Q: An arginine sits between a tyrosine and two aspartates in a loop of our target, the PUA domain of Streptococcus pneumoniae glutamate 5-kinase.

The target sequence is: QGSIWVDKGAAEALSQHGKSLLLSGIVEAEGAFSYGDIVTVFDKESGKSLGKGRVQFGASALEDMLRSQKAKGVLIYRDDW

The starting antibody Fv is: VH: EVQLVESGGGLVQPGGSLRLSCAASGFTVYDYEIHWVRQAPGKGLEWVAYIRLIGYSTYYADSVKGRFTISADTSKNTAYLQMNSLRAEDTAVYYCARAEMVESSGYVAEEYIAYWGQGTLVTVSS VL: DIQMTQSPSSLSASVGDRVTITCRASQSIDDLLAWYQQKPGKAPKLLIYSASTLQSGVPSRFSGSRSGTDFTLTISSLQPEDFATYYCQQDYKSPRTFGQGTKVEIK

Folding the sequences together gives this model.
């Protein structure tokens, strides 16, 4: 079970689940999860849950990608919300 | 140049099976959603299914779920639609199509069907 | 499933006319709507995506707009090659759904 925290721009764009969340929209990842797991996505500023989605990267890989700032790709495709 | 070429259509009896192929060129099927959309004679467009190989995702319209299977073979750069238990109402021109992904804000992306093949006719008749 | 209700089903117009076609979604779909043109015996052709963004190579007489769940395709001055059937399609979620089509005919 894990959590993904996004900034305000991504949070506003994700208020409806018709778009895919890109890695560039992610501020922080918490907890342990693997590729293909369902995680909860939160607005970092408000703490509000934006929904749940199936992730394309596990926590370890995602944290490495965020730390390196080489983050390109889709974390959650629109139909995986 | 992006191209999709459908093949495998024909005449088949109710209850029969047929496999359609969608040969892609100018891109790799691994990188894009591939969709099937059909159009019965004189009727409108009906979405059928898609496959996305990245993260492996498939989705089917209720009218074909359980009877049709979408797949792809990256070594042949080809997508397939296996159609089983065919019915008269499955008679249509079947198009394969490629979606395009565009970033809408740097944080999120959207997809839309952008490129279409010429279609292949499937006739289900006794 | 998201229903797309397109109107009118058909219309007759003359070259040079301004033509408008409307599509209504049964729920919010953001701006995730595309417009397609189809001529007899041919595959559909993408005109507009994201409600209002013109596809490369499409003439500027085509435009799209959104008001809530109502979407409009406008052809500002109809040309002979524009006589075709037009479909809207929502890109919001699967199953993807199309409107029933609008046939634009010579008056």
């Amino acid at each position: 079970q894990g959590s993904i925290w996004v900034d305000k721009g991504a949070a506003e764009a994700l208020s409806q689940h018709g778009k895919s969340l890109l890695l560039s929209g992610i501020v922080e990842a918490e907890g342990a999860f693997s590729y293909g797991d369902i995680v909860t996505v939160f607005d970092k500023e408000s703490g509000k849950s934006l929904g749940k989605g199936r992730v394309q990267f596990g926590a370890s890989a995602l944290e490495d990608m965020l730390r390196s700032q080489k983050a390109k790709g889709v974390l959650i495709y629109r139909d995986d919300w | 140049e992006v191209q999709l070429v459908e093949s495998g259509g024909g005449l088949v009896q109710p209850g029969g099976s047929l496999r359609l192929s969608c040969a892609a060129s100018g891109f790799t099927v691994y990188d894009y959603e591939i969709h099937w959309v059909r159009q019965a004679p004189g009727k409108g467009l009906e979405w059928v299914a898609y496959i996305r190989l990245i993260g492996y995702s498939t989705y089917y319209a209720d009218s074909v779920k359980g009877r049709f299977t979408i797949s792809a073979d990256t070594s042949k750069n080809t997508a397939y639609l296996q159609m089983n238990s065919l019915r008269a109402e499955d008679t249509a021109v079947y198009y394969c199509a490629r979606a395009e992904m565009v970033e809408s804000s740097g944080y999120v992306a959207e997809e839309y069907i952008a490129y279409w093949g010429q279609g292949t006719l499937v006739t289900v008749s006794s | 499933d998201i229903q797309m209700t397109q109107s009118p089903s058909s219309l007759s117009a003359s070259v040079g006319d301004r033509v408008t076609i409307t599509c209504r979604a049964s729920q919010s779909i953001d701006d995730l709507l595309a417009w397609y043109q189809q001529k007899p015996g041919k595959a559909p052709k993408l005109l507009i995506y994201s409600a209002s963004t013109l596809q490369s190579g499409v003439p500027s007489r085509f435009s799209g707009s959104r008001s809530g769940t109502d979407f409009t395709l406008t052809i500002s001055s109809l040309q002979p090659e524009d006589f075709a059937t037009y479909y809207c399609q929502q890109d919001y979620k699967s199953p993807r759904t199309f409107g029933q089509g609008t046939k634009v005919e010579i008056k």

How should I read the comparisons?

A: Structures and binding changes alike are computed predictions, not measurements. Numbering is sequential along each chain; antibody residues carry VH or VL, and the rest are the target's. The parent is the best design so far.

Q: How does VH Y50R+G106F compare with the starting parent?

A: VH Y50 hydrogen-bonds to D79, and the VH G106 backbone to S24. Predicted affinity closely matches the parent, which stays. The arginine pairs with D79 and the phenylalanine rests on S24, but VL R96 loses its D79 salt bridge, perhaps offsetting them.

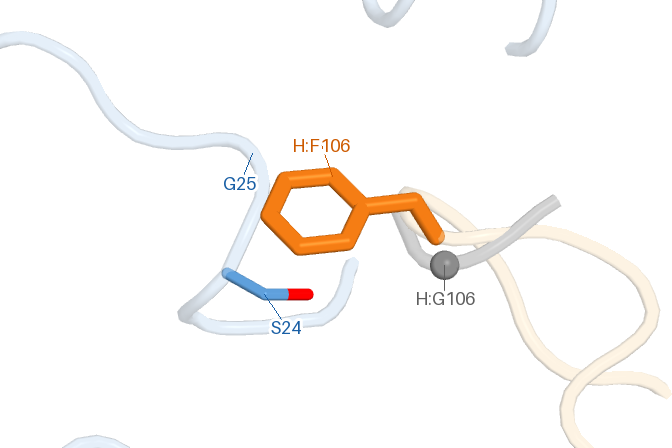
VH G106F near S24 and G25, with the old side chain gray, the new orange and target residues blue. In every panel, a dashed line is a polar contact in that particular model; only those that persist from model to model count as bonds in the text.

Q: How does VL S28E+R96S look for binding?

A: VL S28 hydrogen-bonds to Q16; VL R96 pairs with D79 near R78. Modelled binding is about unchanged, so neither edit stays. Both positions disengage, while VL D91 gains a possibly compensating salt bridge to R78.

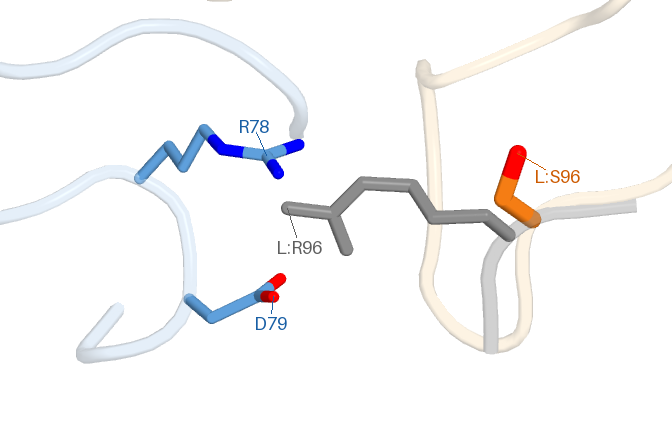
VL R96S beside R78 and D79.

Q: Following VH Y107G+E110Q, how does the binder compare?

A: VH Y107 covers D7, G9, A10, S24 and G25; VH E110 grazes K19. The variant is predicted to bind better and becomes the parent. Glycine keeps the backbone bond to L22, and VH V108 reaches A10, suggesting that removing the ring lets the loop settle.

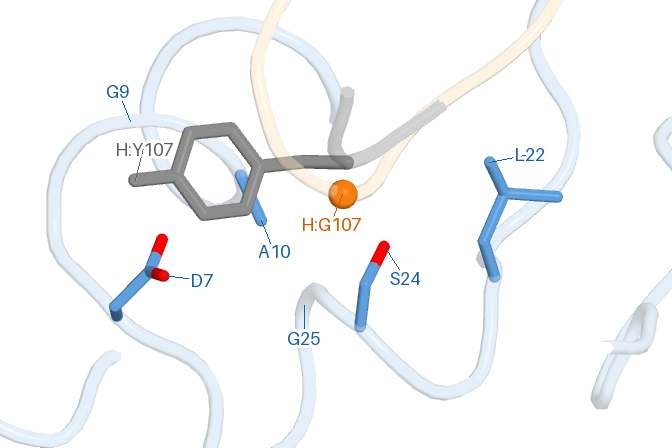
VH Y107G among D7, G9, A10, L22, S24 and G25.

Q: Does VH G106F + VL S94I gain affinity?

A: VH G106 now skims D7, G9 and A10; VL S94 hydrogen-bonds to D79. Yes, predicted affinity improves, and both edits stay. Phenylalanine lies against helical G9 and A10, isoleucine against D79. The ring plausibly uses space vacated by VH Y107.

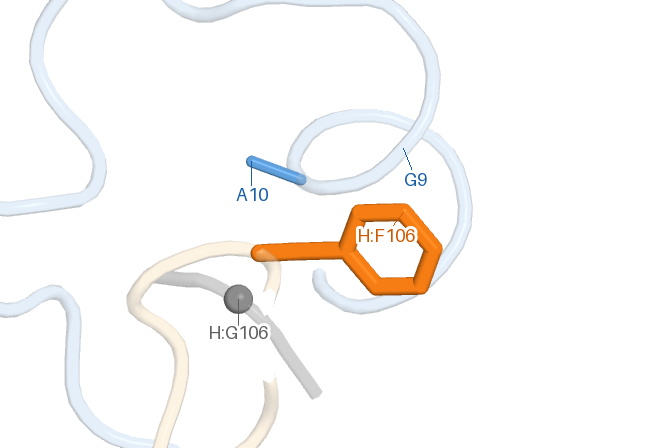
VH G106F with G9 and A10.

Q: How does VH Y50F+G107R compare with this parent?

A: VH Y50 hydrogen-bonds to D79, and VH G107 to the L22 backbone. Computed affinity falls far short. Arginine reaches D7, but VH F106 and VH V108 leave A10, and the tyrosine's hydrogen bond disappears. Crowding or the missing hydroxyl could be responsible.

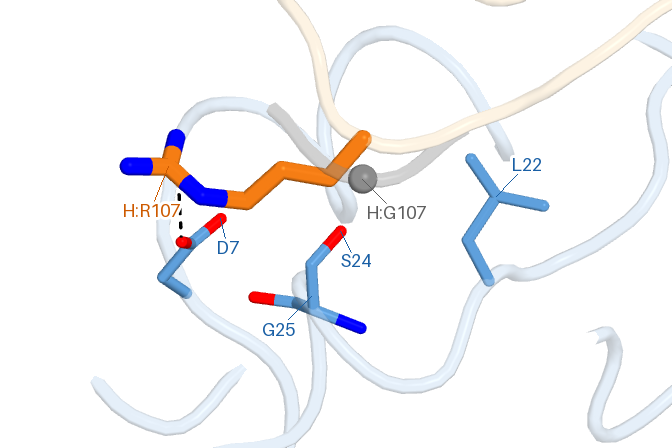
VH G107R with D7, L22, S24 and G25.

Q: How does VH G55L+V108K look?

A: The VH G55 backbone bonds to Y35; VH V108 nestles against A10, A13, L14 and K19. Poor: predicted binding deteriorates sharply. Leucine adds packing around R54, but lysine loses A10 and L14 and probably repels K19.

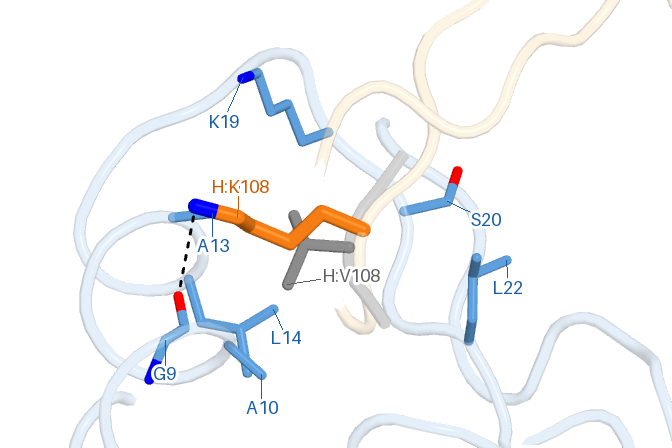
VH V108K among A10, A13, L14 and K19.

Q: Following VH E103Q + VL I94E, how does binding compare?

A: VH E103 touches L22, and VL I94 touches D79. Modelled binding is worse. Glutamine keeps L22, while the new glutamate pairs with R78 instead of covering D79. VH Y59 loses its D80 bond, so rearrangement may outweigh the new pairing.

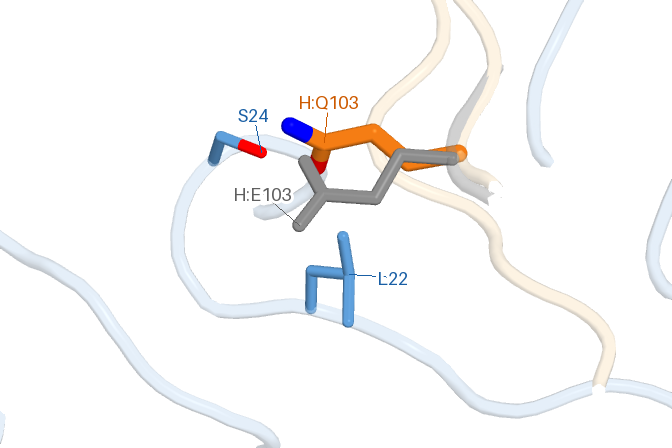
VH E103Q near L22 and S24.

Q: Is VH G55L+A109I a gain in affinity?

A: VH G55 bonds to Y35; VH A109 pairs backbones with S20 and touches L22. No, predicted affinity drops greatly. Those contacts survive, but VH F106 leaves the helix and VH R52 loses D80, suggesting that added bulk displaces the loops.

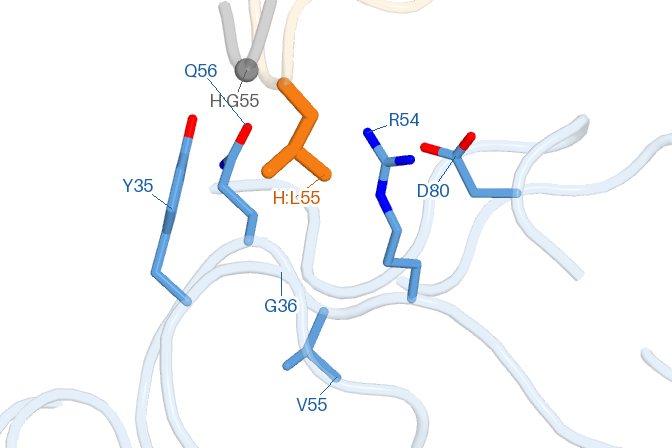
VH G55L near Y35, R54, Q56 and D80.

Q: Where does VH Y50N+R52Y stand against the parent?

A: VH Y50 bonds to D79; VH R52 lies on Y77 and pairs with D80. It falls far short in the prediction. The new tyrosine keeps Y77, but neither replacement holds its aspartate, a likely cause.

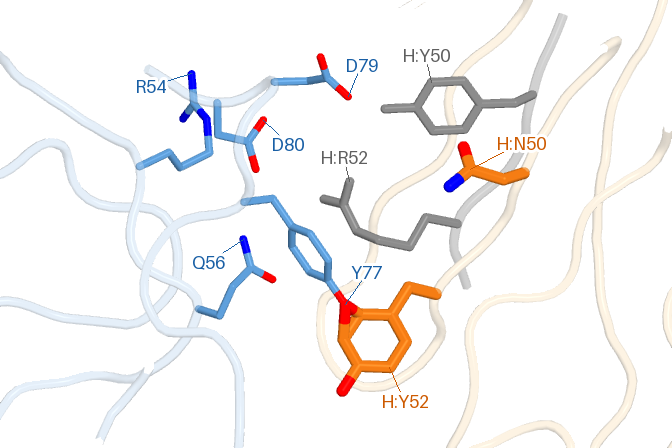
VH Y50N+R52Y near Y77, D79 and D80.

Q: How does VH Y50R + VL D91G look?

A: VH Y50 holds D79, and VL D91 forms a salt bridge with R78. Expected binding deteriorates greatly. Arginine pairs with D79, but R78 loses its bridges to VL D91 and VH E33, gaining a glycine backbone bond. The earlier tolerance of VH Y50R points tentatively to the lost carboxylate.

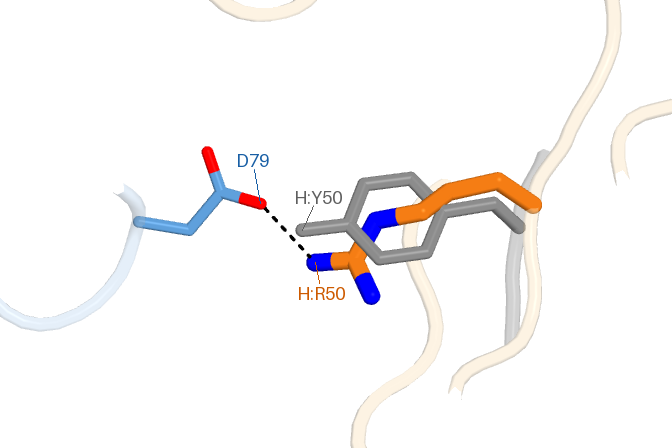
VH Y50R beside D79.

Q: After VH E33I+T58K, how does the binder fare?

A: VH E33 pairs with R78; VH T58 has no lasting contact. It is predicted to bind worse. Neither replacement engages the target, so losing an acid beside R78 probably matters, although VH E111 gains a bridge there.

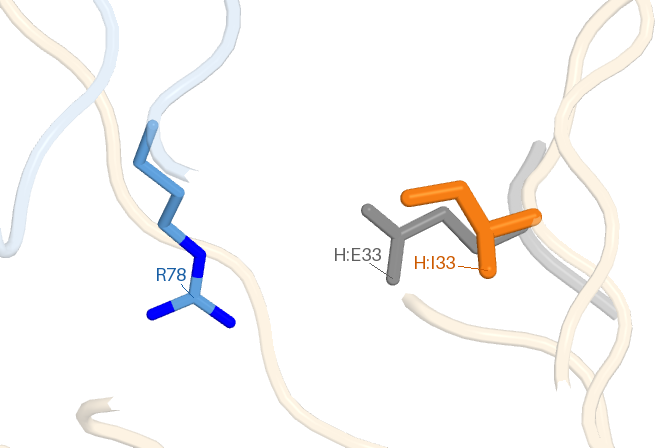
VH E33I beside R78.

Q: Does VH G55Y + VL I94N raise affinity?

A: VH G55 bonds to Y35, and VL I94 covers D79. No, computed affinity falls. Tyrosine meets Q56 and Y77 but loses Y35, while asparagine only brushes D79. Either loss could contribute.

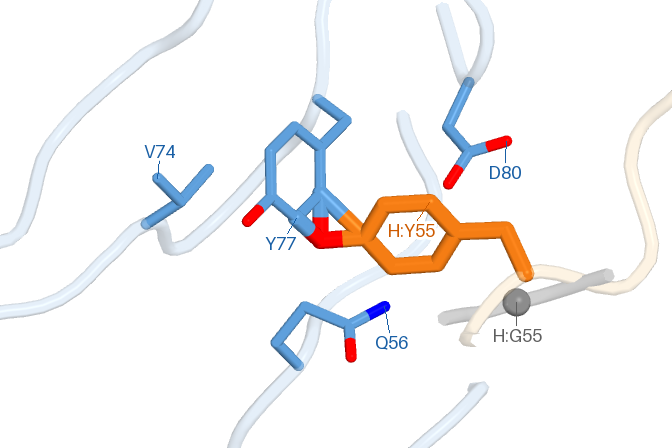
VH G55Y near Q56 and Y77, with the old binder overlaid on the new pose.

Q: How does VL D31N+L32F compare with the parent?

A: VL D31 grazes K19; VL L32 rests on G18 and K19. Predicted affinity falls short. Phenylalanine keeps both contacts, but asparagine disengages and VL D30 loses its K19 salt bridge, perhaps leaving that lysine poorly compensated.

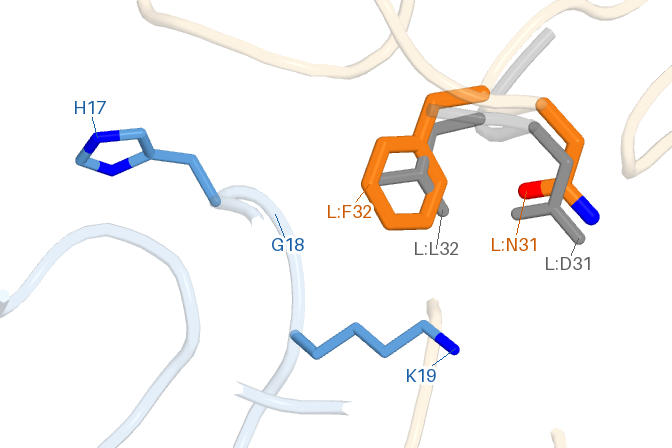
VL D31N+L32F by H17, G18 and K19.

Q: How does VH G55K + VL R96W look?

A: VH G55 bonds to Y35, and VL R96 pairs with D79. Poor: modelled binding deteriorates steeply. Lysine takes D80 from VH R52, tryptophan scarcely reaches R78, and VH Y50 and VH Y59 stop packing against D79. Disruption around the aspartates seems likely to blame.

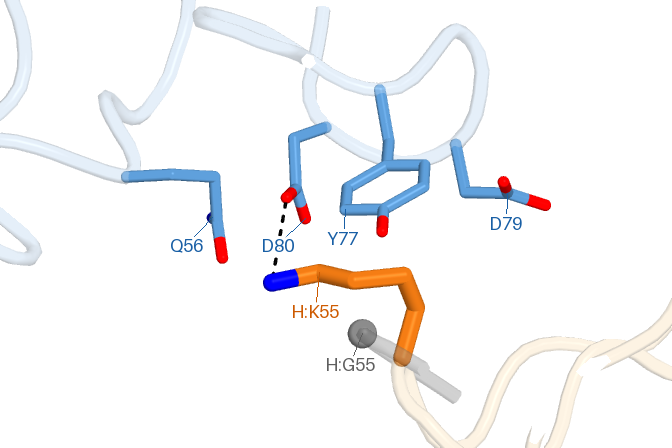
VH G55K near Y77, D79 and D80, with the old binder overlaid on the new pose.

Q: Following VH S104D + VL Y92F, how does binding compare?

A: VH S104 has no stable contact; VL Y92 lies against Q16 and G18. Predicted binding is better, and both edits stay. Aspartate skims A13, and phenylalanine keeps the tyrosine's contacts, which leaves the gain unexplained.

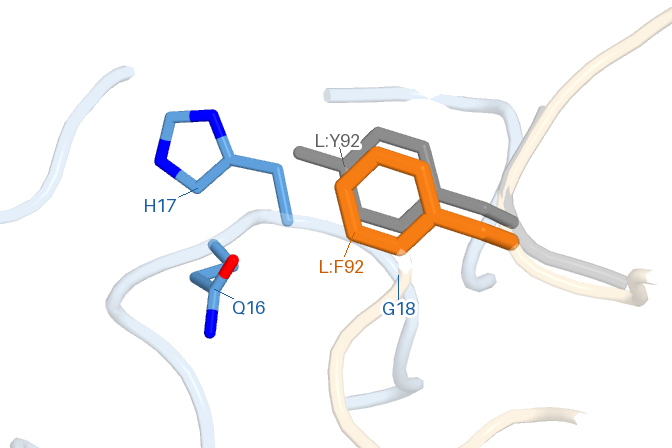
VL Y92F by Q16, H17 and G18.

Q: Does VH G107W + VL D91E gain affinity?

A: VH G107 pairs backbones with L22, and VL D91 bridges to R78. No, predicted affinity drops greatly. Both interactions persist, but tryptophan takes G9 and A10 from VH F106, suggesting that the rings compete for one surface.

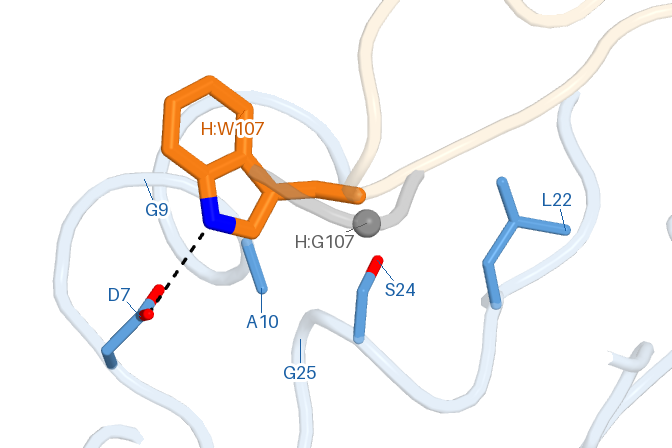
VH G107W among D7, G9, A10, L22 and G25.

Q: Which design is best overall?

A: VH S104D+G106F+Y107G+E110Q with VL Y92F+S94I, predicted to bind far better than the start, with a confidently modelled interface.

Its sequence is: VH: EVQLVESGGGLVQPGGSLRLSCAASGFTVYDYEIHWVRQAPGKGLEWVAYIRLIGYSTYYADSVKGRFTISADTSKNTAYLQMNSLRAEDTAVYYCARAEMVEDSFGVAQEYIAYWGQGTLVTVSS VL: DIQMTQSPSSLSASVGDRVTITCRASQSIDDLLAWYQQKPGKAPKLLIYSASTLQSGVPSRFSGSRSGTDFTLTISSLQPEDFATYYCQQDFKIPRTFGQGTKVEIK

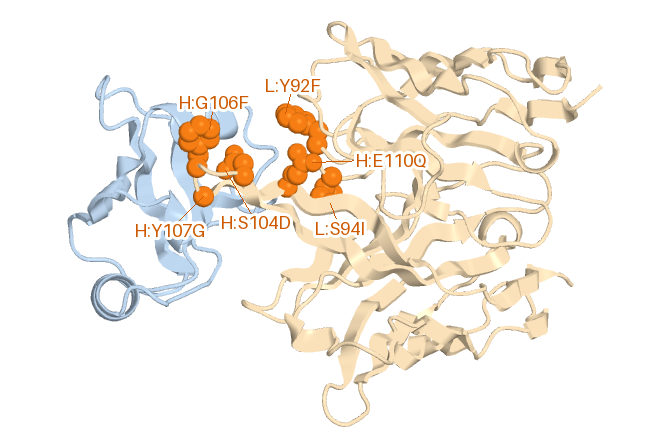
The final complex, with the target pale blue, the binder pale orange and changed side chains as orange spheres.

Q: What does this target want from a binder?

A: The predictions favor a CDR-H3 that pairs backbones with S20 and L22, with small residues at VH 107 and VH 109 and hydrophobic VH F106 and VH V108 against the helix. They favor acids at VH 33 and VL 91 for R78, and at VL 30 and VL 31 for K19. VH Y50, VH R52 and VL R96 supply hydrogen bonding or positive charge for D79 and D80, while VL F92 and VL I94 add nonpolar packing.

Paired edits leave individual credit uncertain, but the predictions discourage bulk at VH 55 or VH 107, positive charge at VH 108, and stripping the partners of R78 and D80.